The target was bacterial adenylate kinase: MSQPARFRTLLILGAPGSGKGTQGKVLGAIPRFHHLACGDVFRSLDTRTPLGQKFVEYSSRGELVPDDLTVQLWHANINQRVDGHVFKPEIDFLVLDGIPRNVEQAKLMEKDIEVLKVFHLSCPDRTELARRLRKRALKDNRFDDANEAVIQQRFATYEAETKPILDYYAGDRICQIDASQPPAKVLYDIIAGVMTLEAWRDIEKMRV

The starting nanobody (both chains are numbered sequentially, not by an antibody scheme): EVQLVESGGGLVQAGGSLRLSCVASGILSFIEFTAWYRQPPGNERDWVATINRDNTYYADSVKGRFTVSRDNAKNTLYLQMNSLEPEDTATYYCWDELIEIWGQGTLVTVSS

Predicted structure:
Amino acid sequence: MSQPARFRTLLILGAPGSGKGTQGKVLGAIPRFHHLACGDVFRSLDTRTPLGQKFVEYSSRGELVPDDLTVQLWHANINQRVDGHVFKPEIDFLVLDGIPRNVEQAKLMEKDIEVLKVFHLSCPDRTELARRLRKRALKDNRFDDANEAVIQQRFATYEAETKPILDYYAGDRICQIDASQPPAKVLYDIIAGVMTLEAWRDIEKMRV
Amino acid sequence: EVQLVESGGGLVQAGGSLRLSCVASGILSFIEFTAWYRQPPGNERDWVATINRDNTYYADSVKGRFTVSRDNAKNTLYLQMNSLEPEDTATYYCWDELIEIWGQGTLVTVSS
């Protein structure tokens, strides 16, 4: 067993309706980027393993899965991707979307990831985000995003649990991205932020 | 590999009741938002009800008639539909926010 260097990681954070999943998927389609969403971990969960059985025990009792178990499931998933040569930590950036979900998970992940940048997809106008969620519900088949009470609950959960991650990381790692822009311009600004990274410039020099 | 399977649909007279079920591969009970949707014939999918750990939410058209619930031990999401109207005729789907997967749907037909 070896303990590799920490994964060079980019986080994409944003309130519901900010487009973080869309941006993560598109960035992950570019060579040298590997996108992992929280849902990918659970979609591929093998409940026959000891860790998967532990998850099922909490789930079947209606209990919240502890943050440390969530991080262990994520860690097992990413290691399978390394072993399968799908994620190559020597040359790839890891792009995380939906994990860490709170500060406790961020703390637990510190030994495994080196967060180079946090792209905060910012849209402070909650009326605009709600309008986007209603329109996107039809296009993305996420129709509960059209209900006002559900929308407000999603914002409240994000504000209470996920947004504090921005305070956990040093401010010079936070890249504010104006998410009110068209998706192509949002992507342009994310890529521009990536290109400022020392790790990215080192890779570019090796190609030349 | 993870799938959502809806069941319990069928033909029912107006004013009747049905209970729909959605079963997931061992993950549903811990998911923050899980929802029922419906697609009336020839129309777009519409939201019906959502449940998370603490709260339930309903579309105005079904409030007081439909109840969403979960049985975590059985990993099953339910939709109890009472006082059914012909306008409730649709294919009903469950959806899960965490895994972002739709079921195949179960048809409900409400005859007058």
């Amino acid at each position: 067993m070896s303990q590799p260097a920490r994964f060079r990681t980019l986080l994409i954070l944003g309130a519901p309706g900010s487009g973080k999943g869309t941006q993560g998927k598109v960035l992950g389609a570019i060579p040298r980027f590997h996108h992992l969403a929280c849902g990918d971990v659970f979609r591929s969960l093998d409940t026959r393993t000891p860790l998967g059985q532990k998850f099922v025990e909490y789930s079947s009792r209606g209990e919240l899965v502890p943050d440390d178990l969530t991080v262990q499931l994520w860690h097992a998933n990413i290691n399978q991707r390394v072993d399968g040569h799908v994620f190559k930590p020597e040359i790839d950036f890891l792009v995380l979307d939906g994990i860490p979900r709170n500060v406790e998970q961020a703390k637990l992940m510190e030994k495994d990831i080196e967060v180079l940048k946090v792209f905060h997809l910012s849209c402070p106008d909650r009326t605009e985000l709600a309008r986007r969620l209603r329109k996107r519900a039809l296009k993305d088949n996420r129709f509960d995003d059209a209900n006002e009470a559900v929308i407000q609950q999603r914002f409240a959960t994000y504000e209470a649990e996920t947004k504090p991650i921005l305070d956990y990381y040093a401010g010079d790692r936070i890249c504010q991205i104006d998410a009110s822009q068209p998706p192509a311009k949002v992507l342009y600004d994310i890529i521009a932020g990536v290109m400022t990274l020392e790790a990215w410039r080192d890779i570019e020099k090796m190609r030349v | 590999e993870v799938q959502l399977v809806e069941s319990g649909g069928g033909l029912v007279q107006a004013g009747g009741s049905l209970r729909l079920s959605c079963v997931a591969s061992g993950i549903l009970s811990f998911i923050e938002f899980t929802a029922w949707y419906r697609q009336p014939p020839g129309n777009e999918r519409d939201w019906v009800a959502t449940i998370n750990r603490d709260n339930t939410y309903y579309a105005d058209s079904v409030k007081g008639r439909f109840t969403v619930s979960r049985d975590n031990a059985k990993n099953t999401l339910y939709l109890q539909m009472n006082s059914l109207e012909p306008e409730d005729t649709a294919t009903y789907y469950c959806w899960d926010e965490l895994i972002e997967i739709w079921g195949q749907g179960t048809l409900v037909t409400v005859s007058s």

All structures and binding effects here are computed predictions, and experiments could show otherwise.

## Trial 1: Positions 31, 33 and 34

Ile31Arg, Phe33Met and Thr34Gln changed the binder's CDR1. Phe33 had rested against the target's Val150, Gln153 and Arg154, while Ile31 and Thr34 had no lasting contacts. With these edits, the predicted association seemed to deteriorate, and the starting sequence remained the working design. The complex was too uncertain to reveal new contacts or implicate one edit.

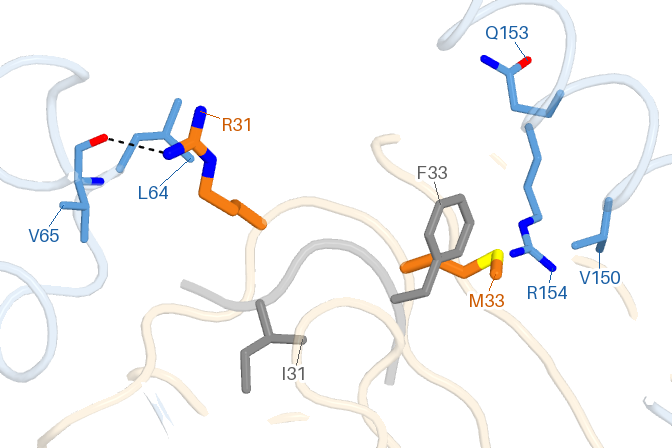
Phe33Met and Ile31Arg near target Leu64, Val150, Gln153 and Arg154, with old side chains gray, new ones orange and target residues blue. Throughout, dashed lines are the polar contacts of just the one model drawn; the text follows the consensus of the predictions, so the two can differ.

## Trial 2: Positions 31, 32 and 57

Ile31Arg was combined with Glu32Asp in CDR1 and Tyr57Trp in CDR2. Glu32 had grazed the target's Arg101, and Tyr57 had covered its Ala149, Val150 and Gln153. The modelled interface after these edits was plausibly less stable, so they were dropped. No dependable placement of the binder emerged, leaving the cause open.

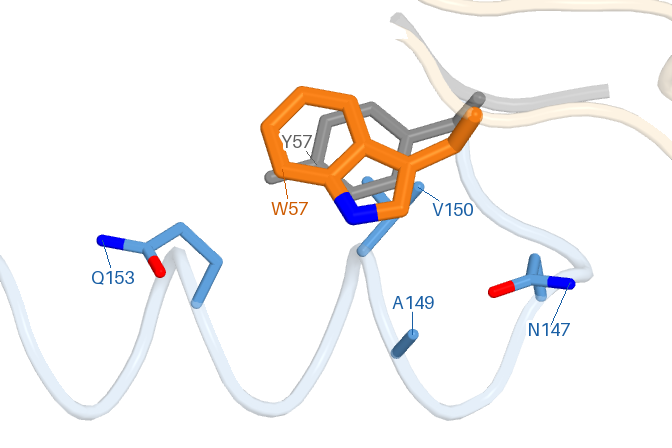
Tyr57Trp beside target Ala149, Val150 and Gln153.

## Trial 3: Positions 30 and 31

Phe30Val accompanied Ile31Arg in CDR1. Phe30 had lain against the target's Phe42, Phe55 and Val65, while Ile31 had no regular partner. The pair probably improved predicted binding, and both edits entered the working design.

Val30 sat by target Ser59 and Gly62 instead. Arg31 lay along target Leu64 and formed a salt bridge with Glu161, despite the similarly charged Arg101 nearby. That bridge may have helped, but Arg31 had also featured in both earlier setbacks, so the smaller residue at 30 may have mattered too.

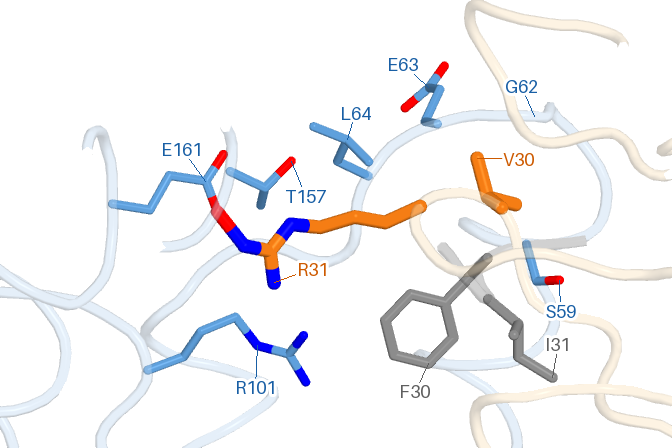
Phe30Val and Ile31Arg with target Ser59, Gly62, Leu64, Arg101 and Glu161.

## Trial 4: Positions 31 and 33

Arg31Asn and Phe33Trp replaced the arginine paired with target Glu161 and the ring facing target Val150, Gln153 and Arg154. With them, the computed association seemed to weaken, and neither was kept. Asn31, shorter and neutral, retained only Leu64, while Trp33 met the same partners as phenylalanine. The lost salt bridge, the added bulk or both could have been responsible.

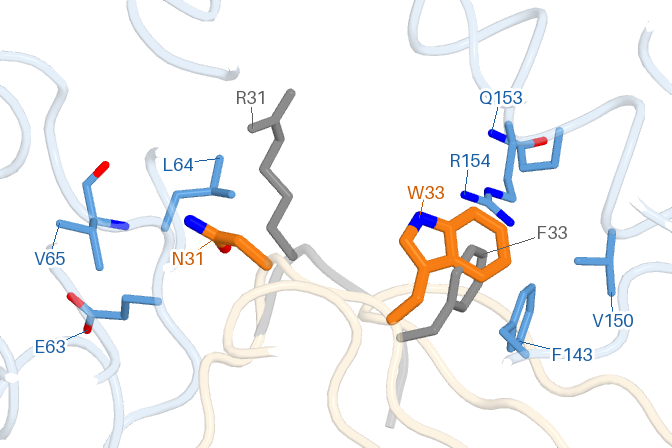
Arg31Asn and Phe33Trp near target Leu64, Val150, Gln153 and Arg154.

## Trial 5: Positions 28, 31 and 99

Leu28Ser and Arg31Leu in CDR1 came with Ile99Met in CDR3. Leu28 had no persistent contact, and Arg31 had reached the target's Leu64, Arg101 and Glu161. Ile99 had nestled against target Phe42 and Arg43, its backbone hydrogen-bonded to the latter. The predicted interface afterward was plausibly much less stable, and the edits were discarded. No reliable complex was obtained. Leucine could not have paired with Glu161, though that need not have been the whole cause.

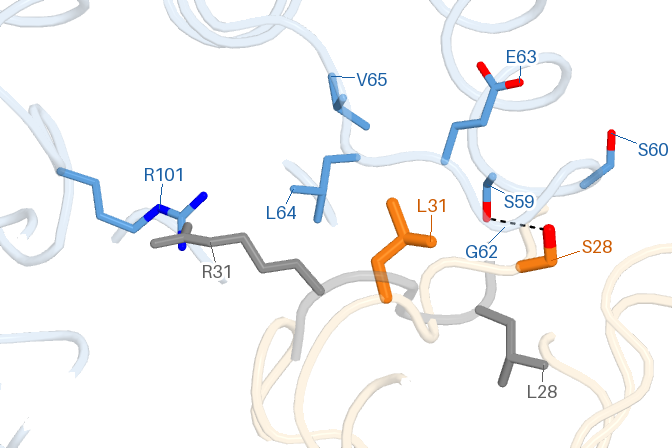
Arg31Leu and Leu28Ser near target Ser59, Leu64 and Arg101.

## Trial 6: Positions 32, 53 and 99

Glu32Asp, Arg53Lys and Ile99Leu made a conservative change in each CDR. Glu32 by now had a salt bridge with target Arg101, Arg53 touched target Leu64, and Ile99 met target Phe42 and Arg43. Together the edits probably strengthened modelled binding, and all were carried forward.

Asp32 and Leu99 preserved their predecessors' interactions. Lys53 stayed on Leu64 and added a hydrogen bond to the backbone of target Gly62. Binder Ile27 also gained target Thr47 and Val56, and binder Trp47 gained Ala146. This suggested a closer overall fit, attributable to no single edit.

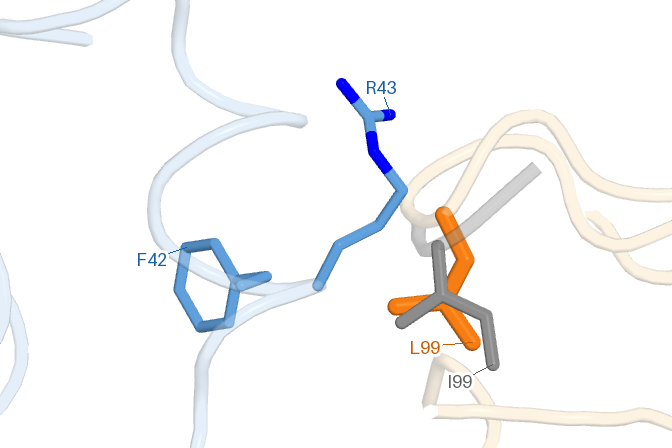
Ile99Leu beside target Phe42 and Arg43.

## Trial 7: Position 57

Tyr57Trp alone enlarged the CDR2 ring that touched the target's Ala149 and Val150. With this edit, the predicted association seemed to hold, and the working design kept tyrosine. Trp57 met Val150 and Gln153, while binder Ile27 lost target Thr47 and binder Arg45 lost target Asn141. This helix surface apparently accepted either ring.

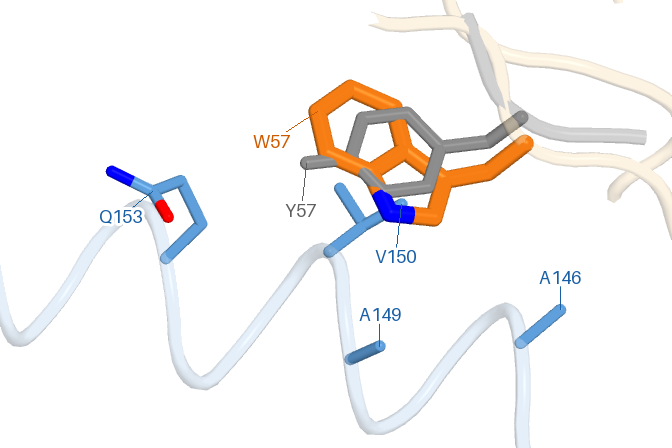
Tyr57Trp against target Ala149, Val150 and Gln153.

## Trial 8: Positions 31, 57, 97 and 98

Arg31Phe and Tyr57Val were joined by Glu97Lys and Leu98Phe in CDR3. Arg31 and Glu97 had formed salt bridges with the target's Glu161 and Arg154, respectively. Tyr57 had touched its Ala149 and Val150, and Leu98 its Phe42. The computed interface after this set was plausibly far less stable, and nothing was retained. The binder's position was unresolved. Removing both bridges and putting a positive lysine near Arg154 offered a likely, unproven explanation.

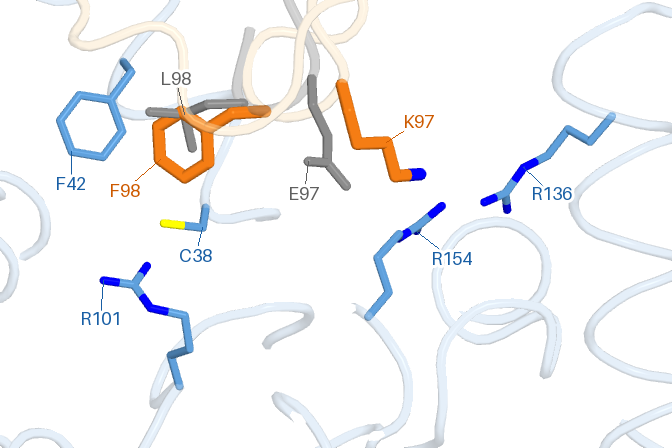
Leu98Phe and Glu97Lys near target Cys38, Phe42 and Arg154.

## Trial 9: Positions 33, 50, 97 and 99

The edits were Phe33Leu, Thr50Asp, Glu97Phe and Leu99Val. Phe33 and CDR2's Thr50 had shared the target's Val150, Glu97 had paired with its Arg154, and Leu99 had leaned on its Phe42 and Arg43. The combination probably impaired predicted binding severely and was set aside. No trustworthy arrangement was available to inspect. Again the acid at 97 was gone, and a charge beside the nonpolar Val150 may have added to the cost.

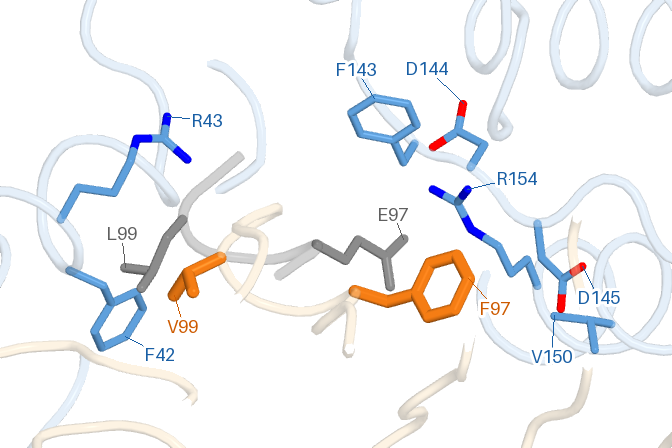
Leu99Val and Glu97Phe near target Phe42, Arg43 and Arg154.

## Trial 10: Position 33

Phe33Trp alone changed the CDR1 ring against the target's Val150, Gln153 and Arg154. With it, the modelled association seemed to deteriorate, so phenylalanine stayed. Trp33 kept those partners, but binder Ile27 lost target Val56 and binder Arg45 lost target Asn141. The larger ring may have nudged the binder out of place, and may also have contributed to the decline in trial 4.

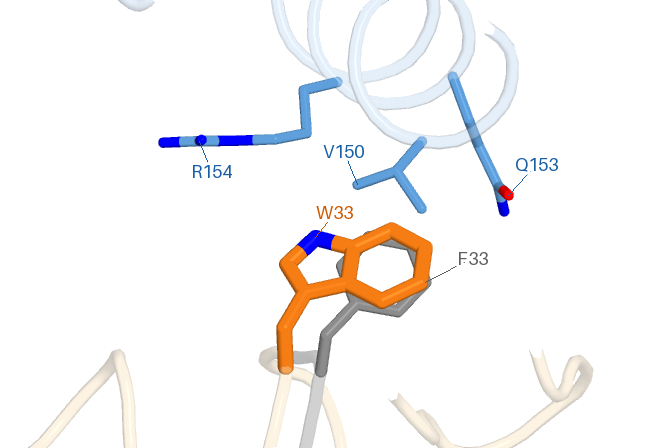
Phe33Trp against target Val150, Gln153 and Arg154.

## Trial 11: Positions 28, 30, 53 and 57

Leu28Phe, Val30Thr, Lys53Tyr and Tyr57Phe spanned CDR1 and CDR2. Leu28 had brushed the target's Ser59, Val30 and Lys53 had both contacted its Gly62 and Leu64, and Tyr57 had met its Ala149 and Val150. The resulting interface was plausibly less stable in the prediction, and the working design stood.

Phe28 hydrogen-bonded through its backbone to target Ser59, Thr30 bonded to the backbone of target Glu63, and Phe57 added target Gln153. However, Thr30 left Leu64, Tyr53 lacked the Gly62 bond, and binder Ile27 lost target Leu45 and Thr47. The new polar contacts perhaps failed to repay the lost packing.

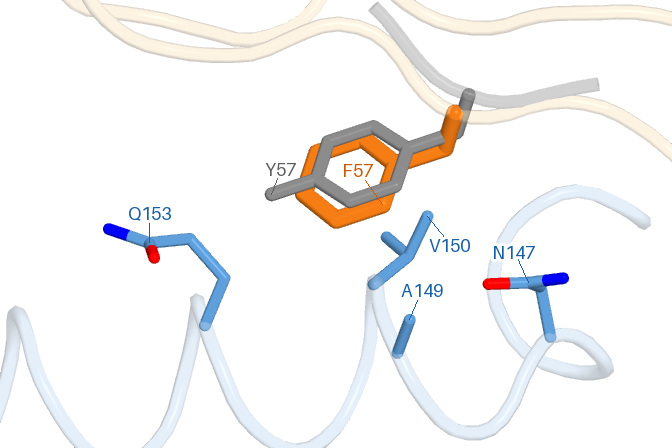
Tyr57Phe beside target Ala149, Val150 and Gln153.

## Trial 12: Positions 27 and 28

Ile27Lys and Leu28Pro altered the start of CDR1. Ile27 had sat among the target's Leu45, Thr47, Phe55 and Val56, while Leu28 only skimmed its Ser59. These edits probably did great harm to predicted binding and were not adopted. The complex could not be modelled with confidence. Either a charge in that largely hydrophobic patch or proline's restriction of the loop could have been to blame.

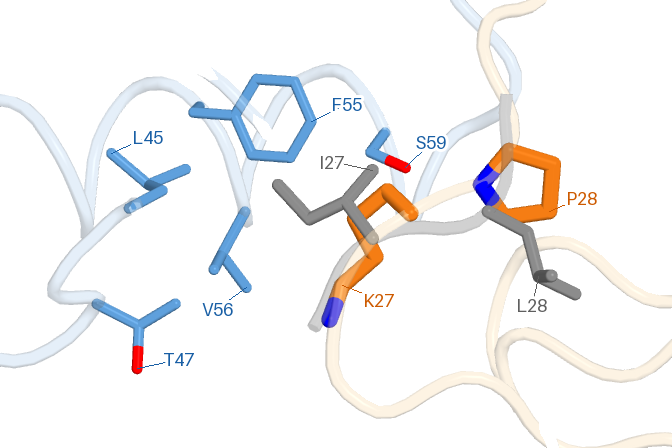
Ile27Lys and Leu28Pro near target Leu45, Thr47, Phe55, Val56 and Ser59.

## Trial 13: Positions 33, 34, 53 and 57

Phe33Met, Thr34Gln, Lys53Arg and Tyr57Trp came together. Phe33 had contacted the target's Val150, Gln153 and Arg154, Lys53 its Gly62 and Leu64, and Tyr57 its Ala149 and Val150. Thr34 had no steady partner. With these edits, the computed association seemed to improve, and all joined the working design.

Met33 kept the same partners, Trp57 added Gln153, Arg53 retained only Leu64, and Gln34 stayed clear of the target. Binder Ile27 gained target Ser59, and binder Val30 gained Glu63. Flexible methionine may have left room for the larger tryptophan on the same helix. Since Met33 and Gln34 had been in trial 1's rejected set, their effect appeared to depend on the surrounding sequence.

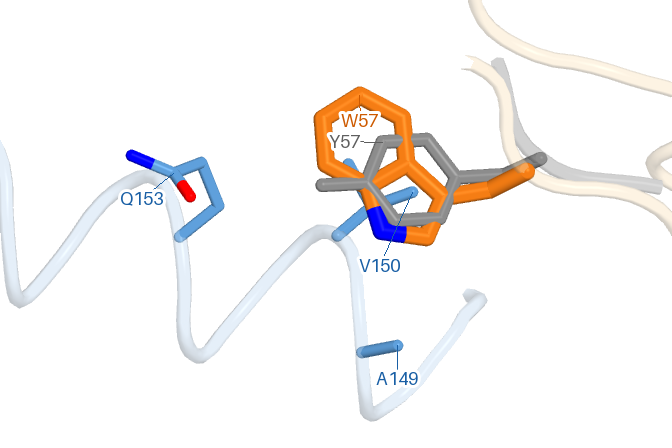
Tyr57Trp with target Ala149, Val150 and Gln153.

## Trial 14: Position 32

Asp32Ser replaced the CDR1 acid paired with the target's Arg101. The modelled interface after this edit was plausibly far less stable, so aspartate remained. Ser32 made no lasting contact, and the new Ile27 and Val30 contacts with target Ser59 and Glu63 vanished. The salt bridge likely anchored the loop, and may also have offset repulsion between binder Arg31 and target Arg101.

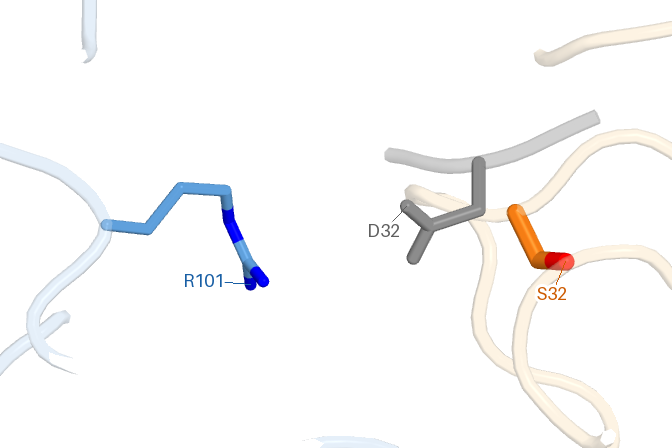
Asp32Ser beside target Arg101.

## Trial 15: Position 58

Tyr58Arg changed a CDR2 residue with no sustained target contact. It probably improved predicted binding and was kept. Arg58 only grazed target Ala146, but the binder's framework Asp46 gained a salt bridge with target Arg142. The effect may have been indirect, as the arginine's own contact explained little.

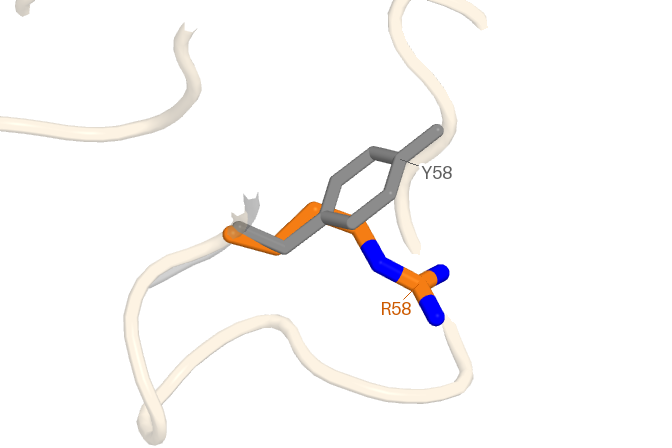
Tyr58Arg, with no target residue close enough to be drawn.

## The resulting design

The last working design was the best overall, with a confidently modelled interface and much better predicted binding than the start. It carried Phe30Val, Ile31Arg, Glu32Asp, Phe33Met, Thr34Gln, Tyr57Trp, Tyr58Arg and Ile99Leu.

Final sequence: EVQLVESGGGLVQAGGSLRLSCVASGILSVRDMQAWYRQPPGNERDWVATINRDNTWRADSVKGRFTVSRDNAKNTLYLQMNSLEPEDTATYYCWDELLEIWGQGTLVTVSS

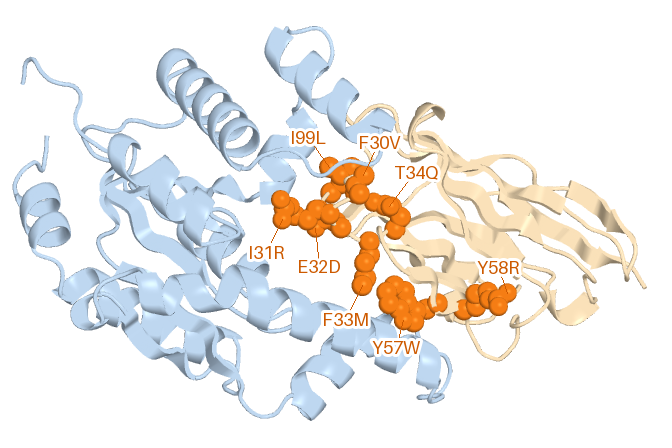
The final complex, with the target pale blue, the binder pale orange and side chains that differ from the start as orange spheres.

## What the predictions favored

The clearest preference was for an acid at binder position 32, facing target Arg101. The predictions also favored Arg31 near target Asp67 and Glu161, and Glu97 opposite target Arg154, although those two were only changed alongside other residues. Arg58 helped, possibly by way of the binder's Asp46 pairing with target Arg142.

Nonpolar side chains carried much of the rest: Ile27 against target Leu45, Phe55 and Val56, a compact Val30 by target Gly62 and Leu64, and Leu98 and Leu99 on target Phe42. The target helix bearing Val150 and Gln153 accepted methionine or phenylalanine at binder position 33 and tyrosine or tryptophan at 57. Arginine or lysine at 53 suited target Leu64.

Single edits argued against serine at 32 and tryptophan at 33. Combined edits warned, less specifically, against removing the charges at 31 or 97, introducing a charge at 27 or 50, and placing proline at 28.